User: A tryptophan, one of a nearby pair in the target's strands, marks this site on a SPOR domain-containing protein from Stenotrophomonas. The binder is an 81-residue helical minibinder.

Target: MKASTLPVEHSFPTGTHGTTLVLMVCAGWLWAGLYASPYSATPTELSAATGRTATVRGRQLRIGAGHYSLSQKSLQAARRWLDRQGVTVRDQTLKETA

Starting design: MNEGLSALERRTNYALRKLAEMSDEAKQELLDLVVEFRAAKGDYAEQGRIIEKLNAVVRKQGHSPHILPIIIAKLSAILDQ

A model of the two together, with the target as the first chain:
Amino acid sequence: MKASTLPVEHSFPTGTHGTTLVLMVCAGWLWAGLYASPYSATPTELSAATGRTATVRGRQLRIGAGHYSLSQKSLQAARRWLDRQGVTVRDQTLKETA
Amino acid sequence: MNEGLSALERRTNYALRKLAEMSDEAKQELLDLVVEFRAAKGDYAEQGRIIEKLNAVVRKQGHSPHILPIIIAKLSAILDQ
Repeated sequence: MKASTLPVEHSFPTGTHGTTLVLMVCAGWLWAGLYASPYSATPTELSAATGRTATVRGRQLRIGAGHYSLSQKSLQAARRWLDRQGVTVRDQTLKETA
Repeated sequence: MNEGLSALERRTNYALRKLAEMSDEAKQELLDLVVEFRAAKGDYAEQGRIIEKLNAVVRKQGHSPHILPIIIAKLSAILDQ
């Protein structure tokens, strides 16, 4: 088949100087890397969520210890992509006190 | 002309280059840990512990753990045959 041996990934512009958030599902885990440009090979920040979870607060996406600010368009696209990957997305915009 | 490498190809080449720089002992340890990781499929707590061990191997070699998703994918593909 057209089997993919690579991680499933998708890129989302952050709106800051070509900075790009790359989300990657690999082996049942969610990984996130913040890249200075869409062509960079190395992220400036990397995080991995325990299991397949992500948290949204306003326009900020949190994956493990990583916090990533996105445009509304990119956040909506990221939420749709994450849902298709089976990632649990918790929206905590109004639940910062606990 | 679109003969330039894609971003994923660039990230993959970088990670594989760093893997090649590691000692044979580190490479074998990574492979053994990926075998354990695959066997723990569906057990996020156990897989998380294994990821911590993978992180430790990579850091001992002087590299950032950002290469791990690609290394896991590559080694898994080899083990899949």

What kind of evidence is there?

Reply: Nothing here is measured; structures and binding outcomes alike are computed. Each new design is made from, and compared with, the best so far, called the working design.

User: Is the Q47K design a stronger binder?

Reply: No, it's predicted to be weaker, so Q47 stays. On binder helix 3, this glutamine lies against target W29 and hydrogen-bonds to it. Lysine gives no reliable pose, but probably cannot reproduce the amide's bond.

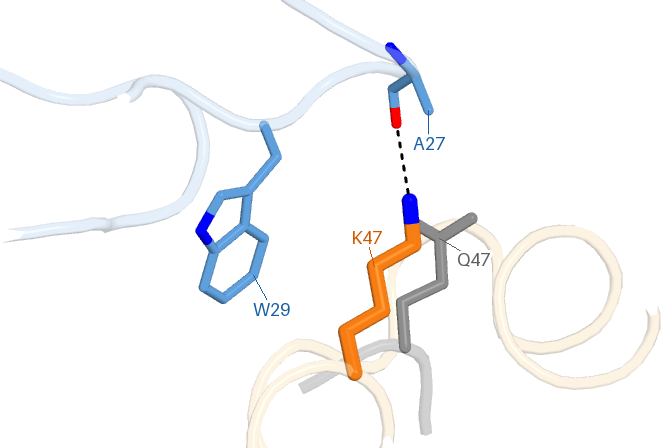
Q47K, with the old side chain gray, the new one orange, and target A27 and W29 blue. In every panel, a dashed line is a polar contact in that particular model; the text counts only contacts that most of the models share.

User: Tighter or looser binding after R11M?

Reply: Looser, by prediction, so the swap is dropped. R11, on helix 1, forms a salt bridge with target E9 and rests against target V22, Y35 and A41. Methionine's placement is uncertain, and losing the charge pair is a likely cost.

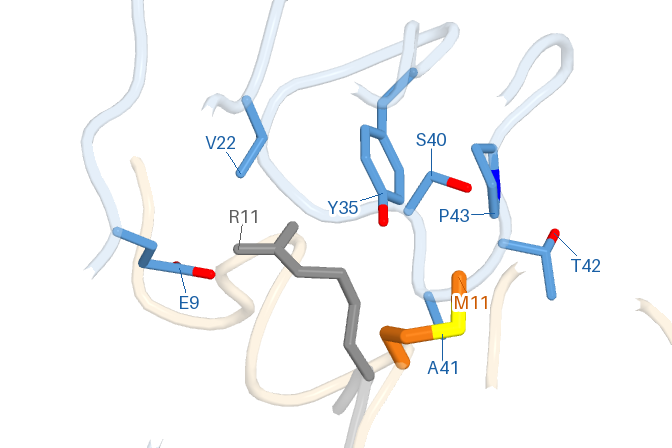
R11M laid onto the earlier pose, near target E9, V22, Y35 and A41.

User: For binding to the target, is Q47T an upgrade or a downgrade?

Reply: A predicted downgrade, with no dependable pose. Threonine is polar but may be too short to reach target W29. Together with lysine, it suggests that glutamine's length and amide both matter.

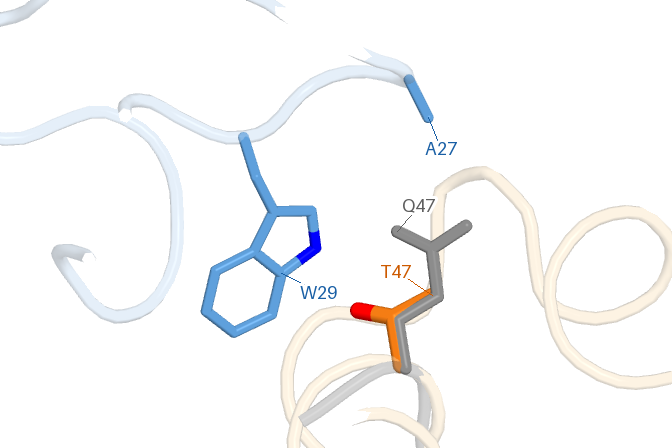
Q47T laid onto the earlier pose, beside target A27 and W29.

User: Does A7P make a stronger binder?

Reply: Yes, stronger in the model, and it becomes the working design. Alanine on helix 1 only grazes target P38; proline brushes target E9 too, while binder P65 gains contact with target L46. Such light contacts explain little, though proline's rigidity may help position the helix.

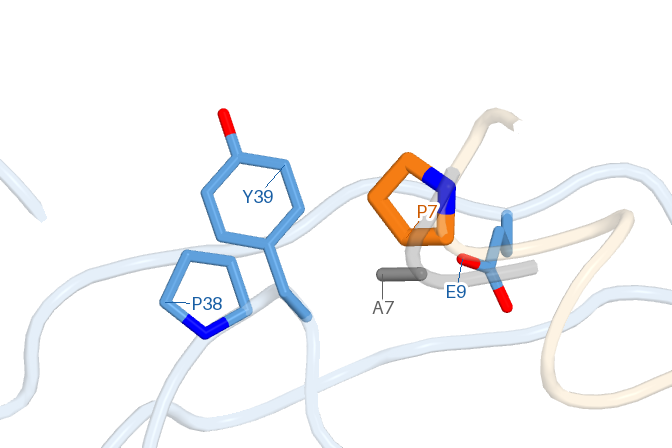
A7P beside target E9, P38 and Y39.

User: Tighter or looser after P69L/A77Q?

Reply: Far looser, as computed, and neither swap is kept. On helix 4, P69 nestles against target M24, C26 and W31, while A77 has no stable partner in the working design. Disturbing proline's fit is the likelier cause, but the pose is unreliable and the swaps come together.

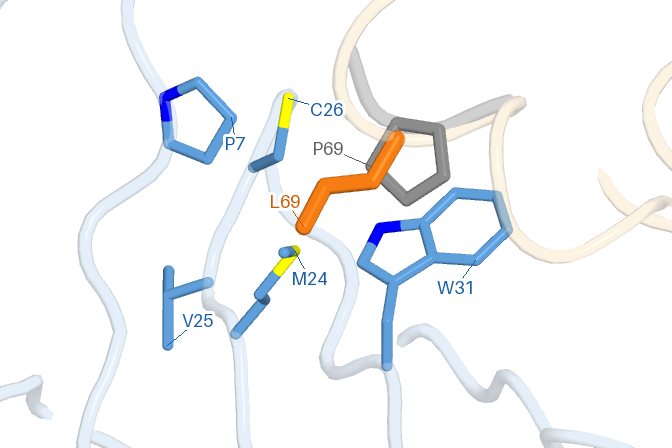
P69L laid onto the earlier pose, near target M24, C26 and W31.

User: Is A77I an upgrade or a downgrade?

Reply: Neither; a predicted sideways move, so alanine stays. Isoleucine just reaches target L6, where alanine makes no steady contact, and that seems too little to matter.

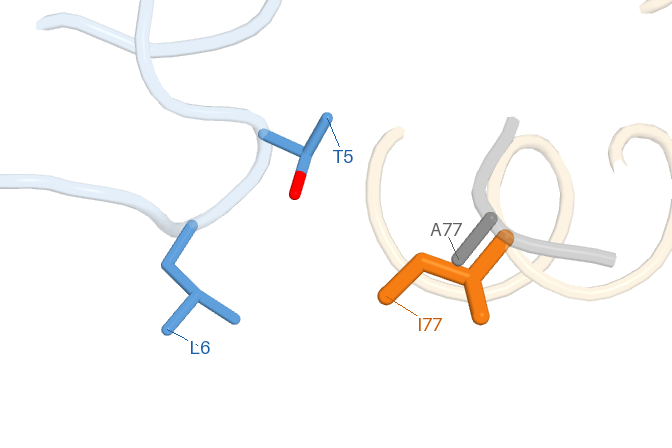
A77I near target T5 and L6.

User: Is the D80S design a stronger binder?

Reply: No, it's expected to bind about as well, and isn't kept. Neither side chain holds a target contact from this spot on helix 4. Binder R10 settles against target Y39, without evident benefit.

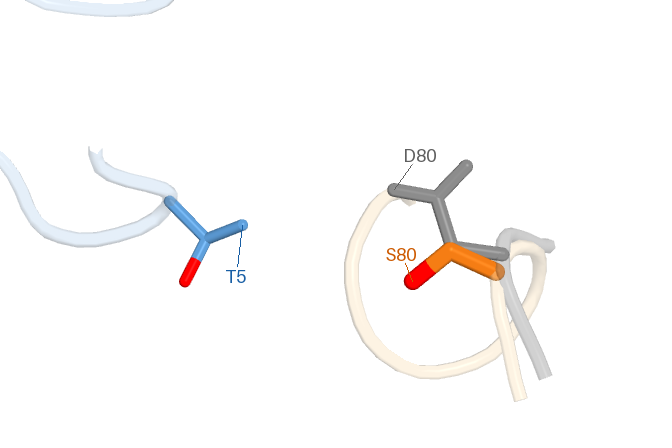
D80S with target T5.

User: Does A73L tighten or loosen binding?

Reply: It loosens predicted binding, so A73 remains. This helix 4 alanine sits against target P7; leucine keeps that contact and adds target C26. The contacts alone don't explain the loss, though the extra bulk may crowd the helix.

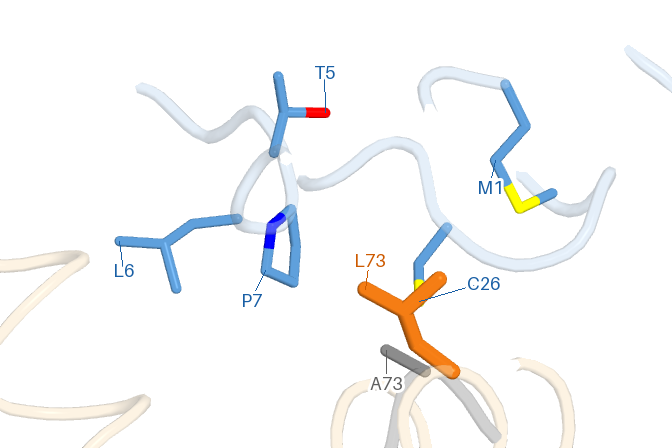
A73L near target P7 and C26.

User: Upgrade or downgrade for P69K?

Reply: A large predicted downgrade, so proline stays. Its compact ring fits the nonpolar patch of target M24, C26 and W31, whereas lysine yields no trustworthy pose. Burying a charge would be costly, and the earlier leucine-containing design hints that shape matters too.

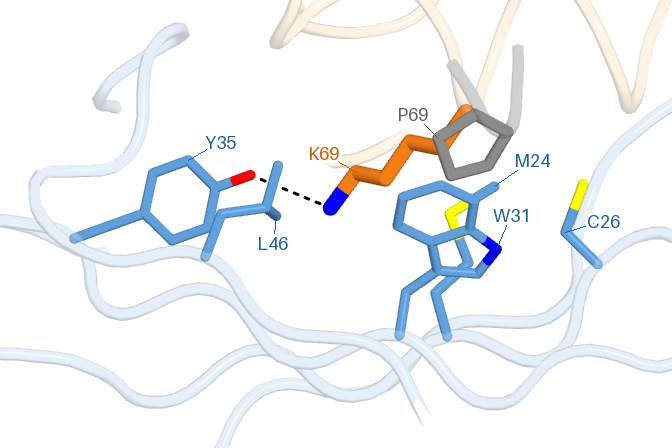
P69K near target M24, C26 and W31.

User: Is the R10I design a stronger binder?

Reply: Yes, it's predicted to be stronger, and R10I joins A7P in the working design. Arginine on helix 1 only skims target Y39 and A41, while isoleucine packs against both. A branched hydrocarbon plausibly suits that aromatic ring and methyl group better.

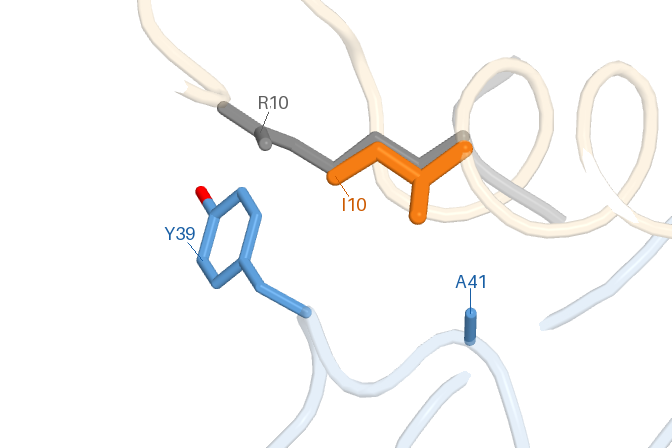
R10I beside target Y39 and A41.

User: Tighter or looser after the binder swap P7I?

Reply: Much looser in the model, so proline is retained. In the working design it lies against target P38 and Y39; isoleucine keeps only P38. Binder R11 also loses its hydrogen bonds to the backbone of target P38 and S40, and binder L8 leaves target P7. Proline may therefore align this whole stretch of helix 1.

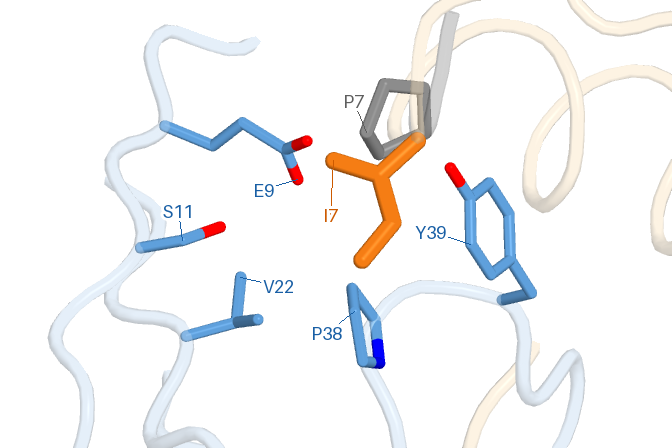
P7I near target E9, P38 and Y39.

User: Is I10M an upgrade or a downgrade?

Reply: A computed downgrade, leaving I10 in place. Methionine keeps the contact with target Y39 but loses target A41. Like arginine, it is long and flexible, so isoleucine's compact branching may be what covers both.

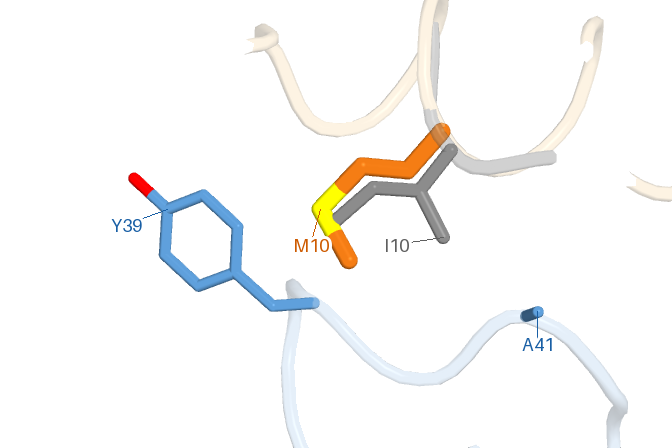
I10M beside target Y39 and A41.

User: Does M1S/S64L give a stronger binder?

Reply: Yes, stronger by prediction, and both swaps carry forward. Both sit in binder loops. Position 1 has no steady contact either way, but L64 rests on target P43, which serine doesn't engage. Elsewhere, binder Y44 trades contact with target W29 and G51 for a hydrogen bond to target R52, and binder P69 gains target P7 as binder L8 loses it. Leucine's nonpolar contact is a plausible cause, though neither swap is tested alone.

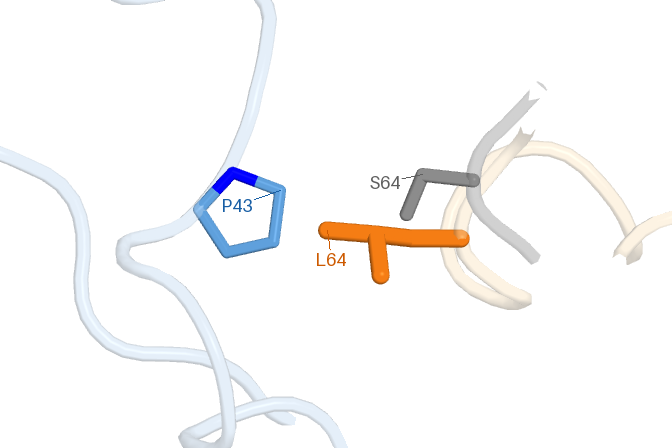
S64L beside target P43.

User: Tighter or looser after R11E/Y14F?

Reply: Far looser, the model predicts, and the pair is dropped. R11 pairs with target E9 and bonds to the target backbone, while its helix 1 neighbor Y14 leans on target A41 and T42. No reliable pose emerges. Glutamate would probably repel E9, but removing tyrosine's hydroxyl may also contribute.

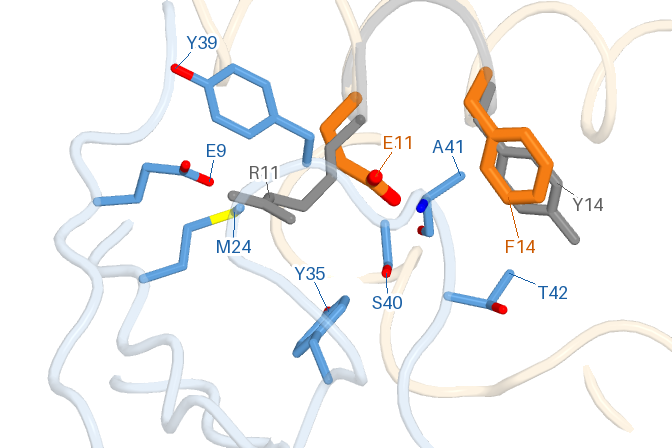
R11E/Y14F laid onto the earlier pose, near target E9, Y35, A41 and T42.

User: For binding, is F37P/H66Y an upgrade or a downgrade?

Reply: A steep predicted downgrade, so neither is kept. F37, on helix 2, covers target A27 and W29; proline loses both and may distort the helix. On helix 4, tyrosine keeps H66's contacts with target T42 and P43 but lacks its hydrogen bond to the backbone of target A41. The pose shifts, separating binder R11 from target V22 and binder Y44 from target R52. Either swap could be responsible.

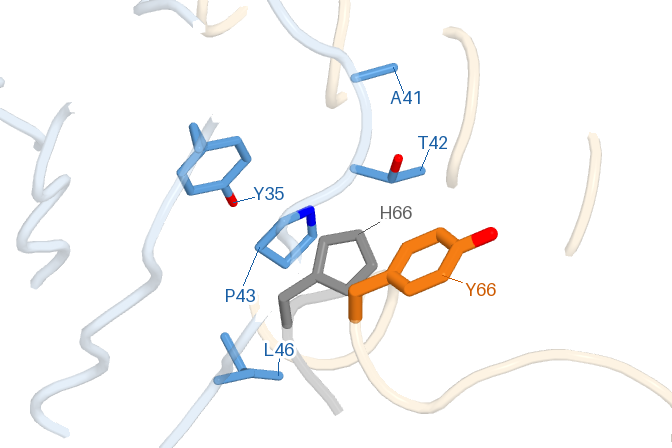
H66Y near target A41, T42 and P43.

User: Is the L64W design a stronger binder?

Reply: No, it's modelled as weaker, so leucine stays. Tryptophan loses the loop's contact with target P43, perhaps because it is too bulky to settle there. Binder P69 also leaves target P7, and the contacts regained by binder L8 and Y44 apparently don't compensate.

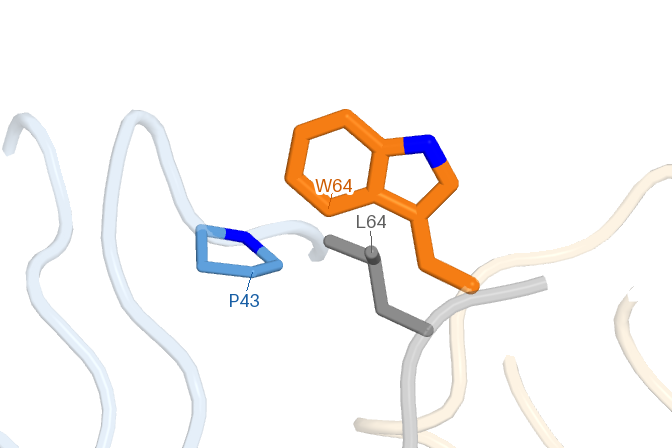
L64W with target P43.

User: Which design is best overall?

Reply: The one carrying M1S/A7P/R10I/S64L, predicted to bind far better than the start, with a confidently modelled interface.

Final design: SNEGLSPLEIRTNYALRKLAEMSDEAKQELLDLVVEFRAAKGDYAEQGRIIEKLNAVVRKQGHLPHILPIIIAKLSAILDQ

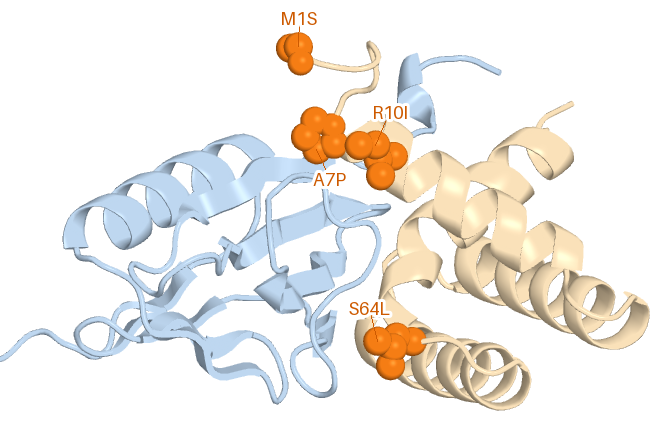
The final complex, with the target pale blue, the binder pale orange, and side chains that differ from the start as orange spheres.

User: What does this target want from a binder?

Reply: The predictions favor close nonpolar packing around specific polar contacts. On helix 1, they favor arginine at 11 for target E9 and the nearby backbone, proline at 7 against target P38 and Y39, and branched isoleucine at 10 across target Y39 and A41. Target W29 is best served by glutamine at binder position 47, and the patch around target W31 by proline at 69. Small alanine suits binder position 73, and mid-sized leucine suits 64. Binder Y14, F37 and H66 look worth preserving, though each is changed only in a paired swap.

The predictions disfavor removing the positive charge at binder position 11, lysine at 47 or 69, replacing the prolines at 7 or 69, long flexible chains at 10, and extra bulk at 64 or 73. The single swaps at 77 and 80 make little predicted difference.